# Nanobody edits against a glutaredoxin domain protein

The target was a glutaredoxin domain-containing protein from Actinomycetota. Its site comprised a helical stretch (Glu39, Ile42, Gln43, Glu45, Leu46, Val47, Ala48), strand residues (Leu57, Gly61, Lys62, Phe63) and loop residues (Gly49, Lys51, Asp60).

Target sequence: MSEVIFYGADWCSDCRRSKAQLNELGVKYELRDVEKEPEFAIQSELVAGRKNIPVILFEDGKFLVEPSNIQLADALRERGLIA

Starting nanobody: QVQLQESGGGLVQAGGSLRLSCAASERSLIILDAGWFRQGPGKEREFAAAILESGDGTYYADSVKGRFTISRDNDKNTVYLQMNSLKPDDTAVYYCAAQVIDPGKSRDDGPGAFYWGQGTQVTVSS

Backbone model:
């Protein structure tokens, strides 16, 4: 059950920040490492229309690219994933 | 409300072919980068094929490479997936997914608008 899909890489500081936020908030996500699996890099670019990461994709098809902590929290709250 | 609509699914015997189509629900909408994903029974949705405007390339999952061909017709604003040499393991709901823009209207101006179709069932019998 992948309500949140996270495209990112370990070297990416924005990816580490957004993952830390998801972990702190207790939100489950499926990590798709774009460096370890080349197909995930293709998928991330397909979703976002550009190569920037992280890309966070929700079940309703909306996504965020390099979101601030406020933007990510708002998107999670809108979807009932946090209070 | 933007929708992508798939067509062309159905029941086919192993070894057969199908062509899936994906179009935006409104004629004013433009499909940019597009792809096909599939979800087999009891499995998670997985990538099958993509056609990216940036980079002018097509990409395929290893499981479909050589058998599936993604293409687009810009005059019809439609994306296709030609599926040849179908196997029972190809049985899945196939979803079109794409970046879609409305150059004249945008209510949701966030960093992106990526949409999924409702899915079309492909069933390959042995």
């Amino acid at each position: 059950m992948s309500e949140v899909i996270f495209y990112g890489a370990d070297w990416c500081s924005d990816c580490r920040r957004s993952k830390a936020q998801l972990n702190e908030l207790g939100v489950k996500y499926e990590l798709r490492d774009v460096e370890k699996e080349p197909e995930f890099a293709i998928q991330s670019e397909l979703v976002a229309g550009r190569k920037n990461i992280p890309v966070i994709l929700f079940e309703d098809g909306k996504f965020l690219v390099e979101p601030s902590n406020i933007q990510l929290a708002d998107a999670l709250r809108e979807r009932g994933l946090i209070a | 409300q933007v929708q992508l609509q798939e067509s062309g699914g159905g029941l086919v015997q192993a070894g057969g072919s199908l062509r899936l189509s994906c179009a935006a629900s409104e004629r004013s909408l433009i499909i940019l980068d597009a792809g096909w994903f599939r979800q087999g029974p009891g499995k998670e949705r997985e990538f099958a094929a993509a056609i990216l405007e940036s980079g002018d390339g097509t990409y395929y999952a290893d499981s479909v490479k050589g058998r599936f061909t993604i293409s687009r017709d810009n005059d019809k604003n439609t994306v296709y997936l030609q599926m040849n040499s179908l196997k029972p393991d190809d049985t899945a709901v196939y979803y079109c997914a794409a970046q879609v823009i409305d150059p004249g209207k945008s209510r949701d101006d966030g960093p992106g608008a990526f949409y999924w179709g409702q899915g079309t069932q492909v069933t390959v019998s042995s």

Numbering ran sequentially along each chain, without an antibody scheme. All structures and binding changes came from a model's predictions, and none was measured.

Initially, the binder's framework residues Phe37 and Phe47 lay against the target helix, as did Leu52 and Tyr59 of CDR2. Its Ser54 hydrogen-bonded to target Glu45. From CDR3, Gln99 bonded to the backbone of target Val47, and Phe114 met a hydrophobic patch. Each mutant was built on and compared with the baseline, the best design up to then.

## Mutant 1

The edit was Lys105 to Leu, at a CDR3 position with no lasting target contact. Predicted binding was essentially unchanged, and the baseline stayed. Leucine made no steady contact either, so its hydrophobic side chain probably had nothing to bury against.

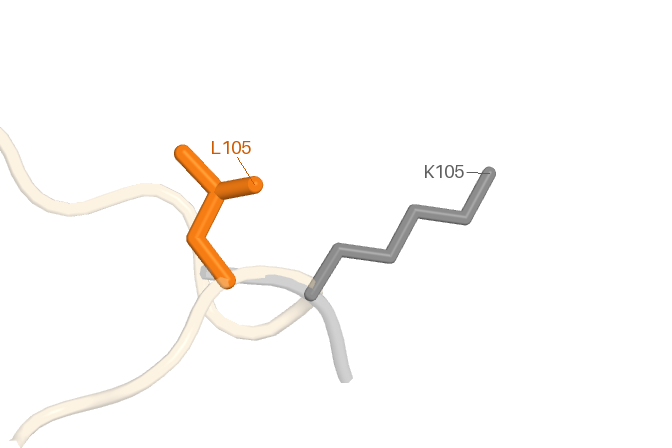
Lys105 to Leu, with no target residue near enough to draw; close-ups show old side chains gray, new ones orange and target residues blue. Each close-up shows one of several predicted models, with close polar atoms joined by dashes; a bond that most other predictions lack is treated as absent in the text.

## Mutant 2

Leu52 to Ile was paired with Phe114 to Tyr. Leucine had rested on target Glu45 and Leu46, and phenylalanine on target Leu46, Val47 and Leu57.

The predicted effect was negative, and the model could not place the binder reliably. A hydroxyl may have suited the hydrophobic patch poorly, or isoleucine's branching may have disturbed the fit.

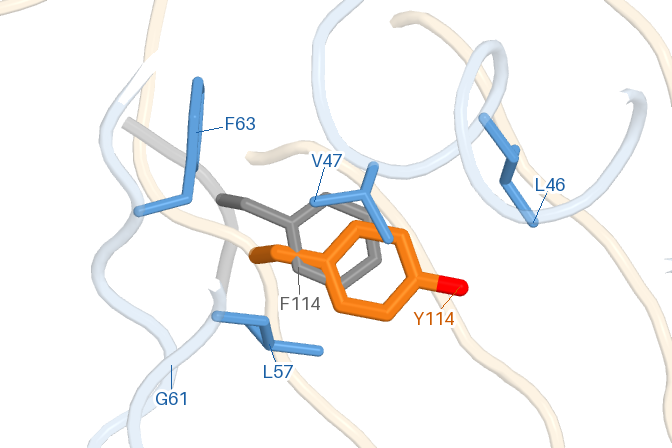
Phe114 to Tyr, with target Leu46, Val47, Leu57, Gly61 and Phe63.

## Mutant 3

The edits were Gly57 to Lys in CDR2 and Ala113 to Ser in CDR3. Glycine had lacked steady contact, while alanine grazed target Phe63.

This mutant was more likely to bind, by the model, and became the baseline. Lys57 formed a salt bridge with target Glu45, despite lying near the like-charged target Lys51. Binder Tyr59 also hydrogen-bonded to that glutamate, and Ser113 to target Lys62. Either edit's polar pairing could have helped.

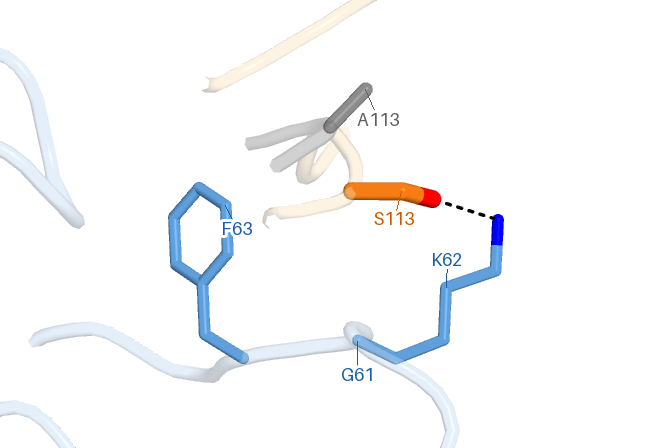
Ala113 to Ser, with target Gly61, Lys62 and Phe63.

## Mutant 4

Gly110 to Asp and Ser113 to Tyr both fell in CDR3. Glycine had no regular partner, and serine had bonded to target Lys62.

The predicted effect was positive, so both were carried forward. Tyr113 lay against target Gly61 and Lys62, while Asp110 made no stable contact. A broad ring covering the strand plausibly outweighed the lost hydrogen bond, although the edits were not separated here.

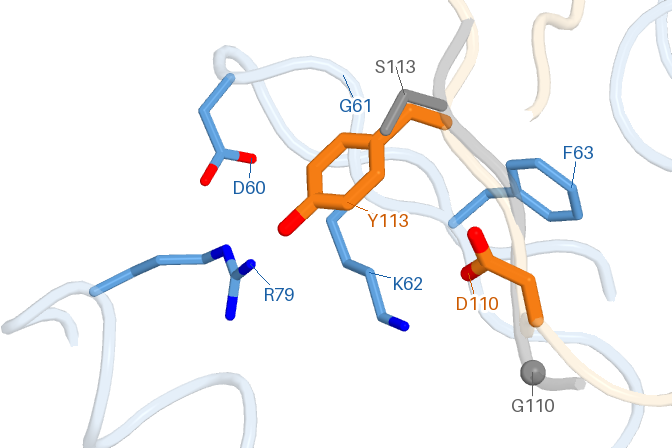
Ser113 to Tyr and Gly110 to Asp, with target Asp60, Gly61, Lys62, Phe63 and Arg79.

## Mutant 5

Leu52 to Tyr accompanied Arg107 to Gly. Leucine had touched target Glu45 and Leu46, and the CDR3 arginine had hydrogen-bonded to the backbone of target Gly49.

By the model, the mutant was less likely to bind. Tyr52 touched and bonded to Glu45 but left Leu46, and Gly107 lost contact. Binder Phe47 gained a backbone bond with target Glu39, but Tyr59 lost target Ile42 and its Glu45 bond, and Gln99 lost a bond to target Ala48. The larger ring may have shifted the binder along the helix.

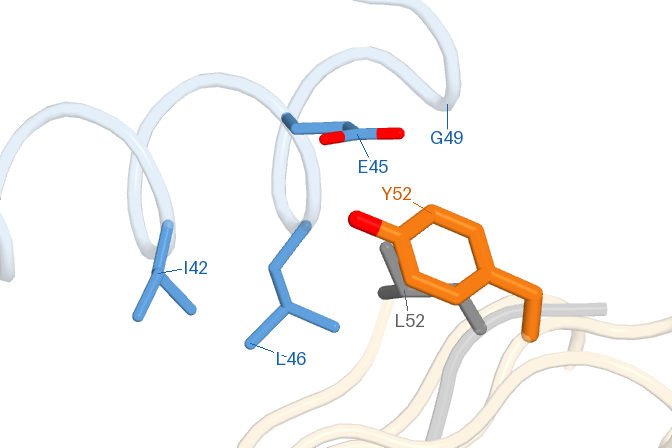
Leu52 to Tyr, with target Ile42, Glu45, Leu46 and Gly49.

## Mutant 6

The edits were Tyr113 to Met and Phe114 to Trp. Tyrosine had covered target Gly61 and Lys62; phenylalanine had occupied the hydrophobic patch and shared a backbone hydrogen bond with Gly61.

The predicted effect was strongly negative, leaving no dependable pose. Tryptophan may have been too large, though losing the neighboring ring could also have mattered.

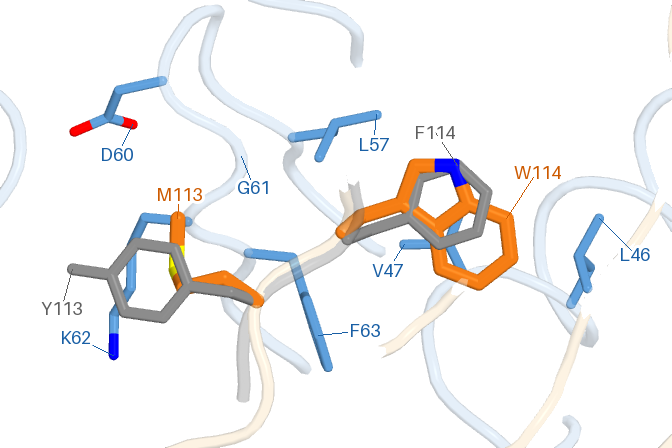
Phe114 to Trp and Tyr113 to Met, overlaid on the earlier pose with target Leu46, Val47, Leu57, Gly61 and Lys62.

## Mutant 7

Gly35 to Val changed a CDR1 residue that only brushed target Leu46. The model rated this mutant much less likely to bind and settled on no convincing complex. Glycine's lack of a side chain probably left room for Leu46 or for the binder's own packing.

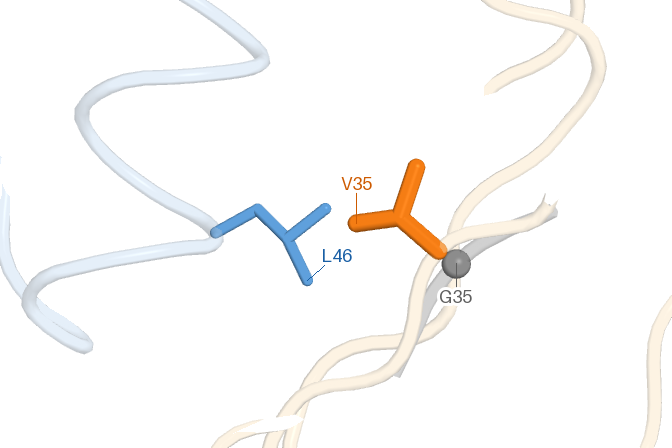
Gly35 to Val, overlaid on the earlier pose with target Leu46.

## Mutant 8

The edit was Gly112 to Arg, where CDR3 had skimmed target Gly61, Lys62 and Phe63. A large positive effect was predicted, making this the baseline. Arg112 packed against Phe63, and binder Asp110 gained a backbone hydrogen bond with Lys62. The long side chain probably covered aromatic surface that glycine had left open.

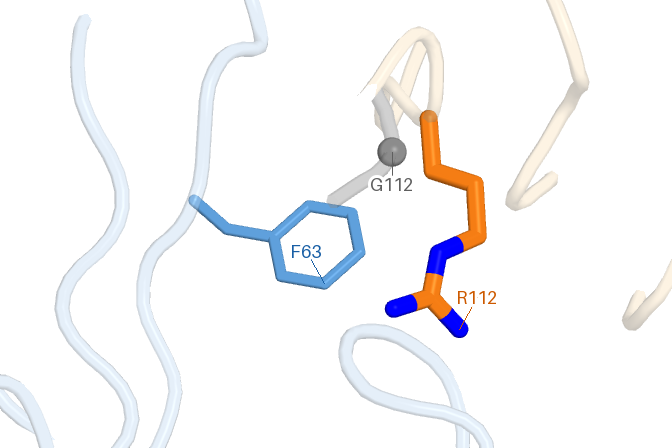
Gly112 to Arg, with target Phe63.

## Mutant 9

Phe114 to Met came with Tyr115 to Thr. Phenylalanine had held the hydrophobic patch, and tyrosine had leaned on target Gly61.

The pair was far less likely to bind, by the model. Met114 kept the same partners, but Thr115 lost contact. Although Arg112 gained a backbone bond with target Lys62, binder Tyr59 lost its Glu45 bond and Gln99 lost target Ala48 and Phe63. Removing the rings may have loosened the whole interface.

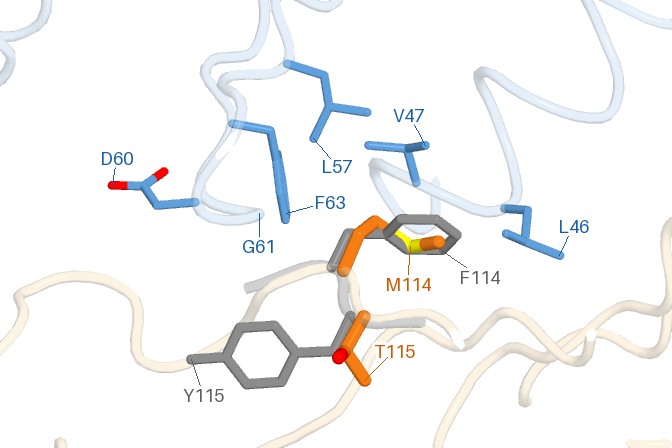
Phe114 to Met and Tyr115 to Thr, with target Leu46, Val47, Leu57, Asp60 and Gly61.

## Mutant 10

Leu52 to Ser and Tyr113 to Ser replaced side chains lying on target Glu45 and Leu46, and on Gly61 and Lys62, respectively.

The predicted effect was sharply negative. Ser113 touched Gly61 and bonded to Lys62, but Ser52 made no lasting contact, and binder Tyr59 lost target Ile42 and its Glu45 bond. The small serines presumably buried too little surface.

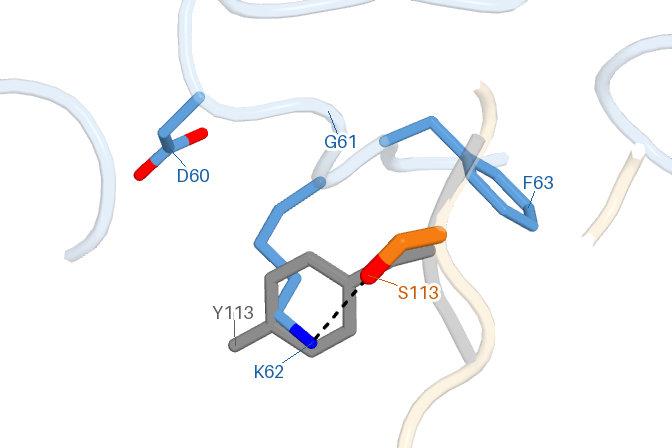
Tyr113 to Ser, with target Asp60, Gly61, Lys62 and Phe63.

## Mutant 11

Pro111 to Ser altered a CDR3 residue with no steady target partner. The model judged binding much less likely. Serine had no partner either, so contacts did not explain the drop. Proline may have shaped this version of the loop.

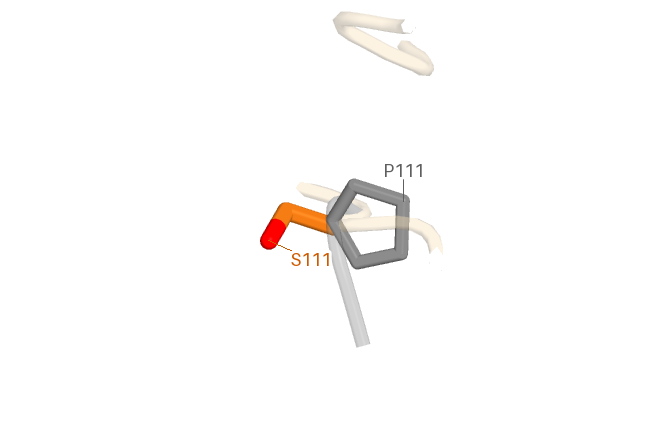
Pro111 to Ser, with no target residue close enough to draw.

## Mutant 12

The edits were Lys57 to Glu and Tyr115 to Arg. Lysine had paired with target Glu45 near Lys51, and tyrosine had touched target Gly61.

The predicted effect was negative. Glu57 put like charge beside Glu45, and binder Tyr59 lost its bond there. Arg115 hydrogen-bonded to the backbone of target Asp60. Repulsion was a plausible cause, as was the missing ring.

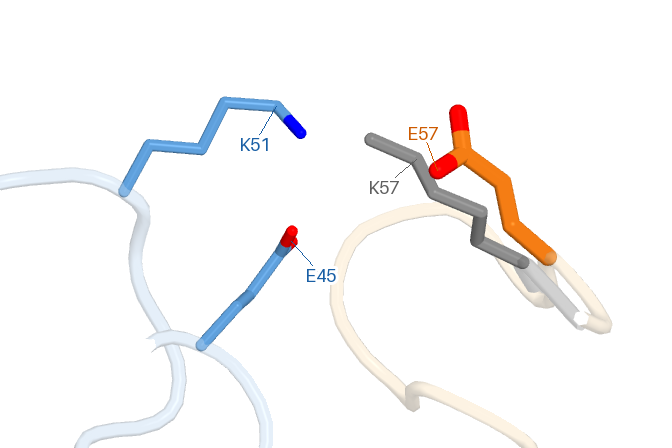
Lys57 to Glu, with target Glu45 and Lys51.

## Mutant 13

Ala34 to Leu in CDR1 joined Phe114 to Arg. Alanine had grazed target Leu46, and phenylalanine had sat against Leu46, Val47 and Leu57.

Binding became far less likely, by the model, and no trustworthy pose emerged. Burying a charge in the hydrophobic patch, crowding Leu46, or both could have been responsible.

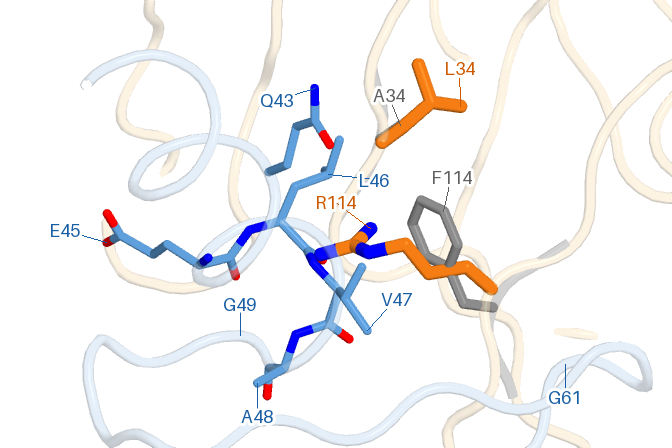
Phe114 to Arg and Ala34 to Leu, overlaid on the earlier pose with target Gln43, Glu45, Leu46, Val47 and Gly61.

## Mutant 14

Asp33 to Ser in CDR1 was combined with Arg107 to Asp. The aspartate had bonded to the backbone of target Gly49, while arginine by now had no steady contact.

The predicted effect was positive, and both entered the baseline. Ser33 lightly touched target Leu46 and Gly49, and Asp107 had no stable partner. These contacts offered little explanation, though removing an acid near target Glu45 may have helped.

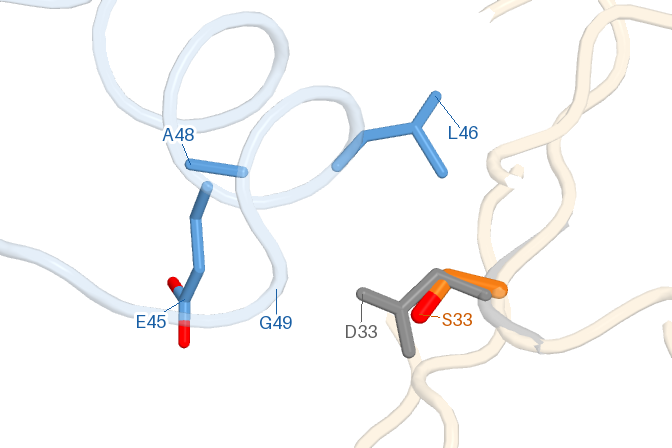
Asp33 to Ser, with target Glu45, Leu46, Ala48 and Gly49.

## Mutant 15

Pro111 to Ser and Tyr113 to Ser were made together. Proline still lacked a partner, and tyrosine still covered target Gly61 and Lys62.

The model found this mutant less likely to bind. Ser111 brushed Lys62 and Ser113 bonded to it, but binder Lys105 brought like charge close, and Tyr59 stopped packing against target Glu45. Lost coverage or altered loop shape could have contributed.

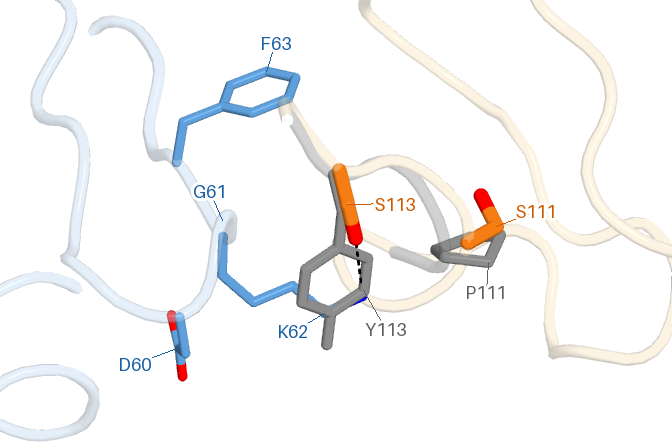
Tyr113 to Ser and Pro111 to Ser, with target Asp60, Gly61, Lys62 and Phe63.

## Mutant 16

Tyr113 to Ser alone removed the ring from target Gly61 and Lys62. The predicted effect was negative. Serine only skimmed these residues and Phe63, although binder Arg112 gained a backbone bond with Lys62. This isolated tyrosine's advantage over serine, probably a matter of broader packing.

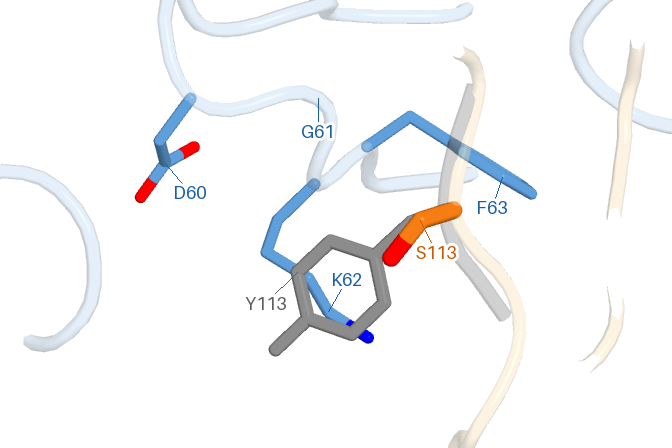
Tyr113 to Ser, with target Asp60, Gly61, Lys62 and Phe63.

## Mutant 17

The edits were Arg112 to Leu and Tyr113 to Phe, whose original side chains lay on target Phe63 and on Gly61 and Lys62, respectively.

The predicted effect was neutral, so the baseline stayed. Both replacements kept those contacts. Binder Asp107 took over from Asp110 in backbone bonding with Lys62, and binder Glu53 approached the like-charged target Glu45. Packing apparently mattered more than arginine's charge or tyrosine's hydroxyl.

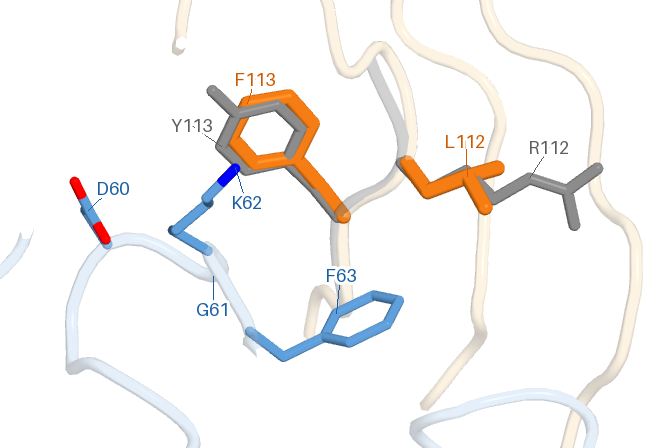
Tyr113 to Phe and Arg112 to Leu, with target Asp60, Gly61, Lys62 and Phe63.

## The resulting design

Mutant 14 was the best overall, with a confidently modelled interface, and was far more likely to bind than the start, by the model. It carried Asp33 to Ser, Gly57 to Lys, Arg107 to Asp, Gly110 to Asp, Gly112 to Arg and Ala113 to Tyr.

Final sequence: QVQLQESGGGLVQAGGSLRLSCAASERSLIILSAGWFRQGPGKEREFAAAILESGDKTYYADSVKGRFTISRDNDKNTVYLQMNSLKPDDTAVYYCAAQVIDPGKSDDDDPRYFYWGQGTQVTVSS

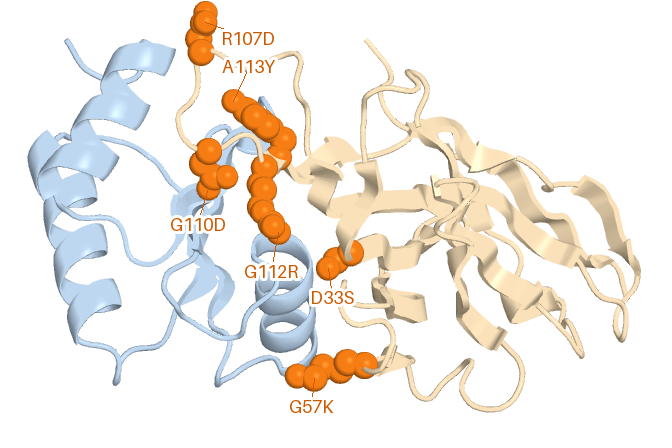
The final complex, with the target pale blue, the binder pale orange and side chains differing from the start as orange spheres.

## What this target wants

Along the target helix, the predictions favored hydrophobic cover from binder Phe37, Phe47 and Leu52, with Lys57 and Tyr59 as polar partners for target Glu45. Binder Phe114 occupied the patch of target Leu46, Val47 and Leu57, while Gln99 bonded to the helix backbone. Every mutant replacing Leu52 or Phe114 fared worse, though each carried another edit.

Along the strand, they favored a sizeable side chain at binder 112 against target Phe63, and aromatic rings at 113 and 115 over target Gly61. Binder Asp108 supplied a salt bridge to target Lys62, and Asp110 a backbone bond.

The predictions argued most directly against valine in place of binder Gly35, and serine in place of Pro111 or Tyr113. Paired edits also cautioned against bulk at 34, an acid at 57, and extra size or polarity at 114.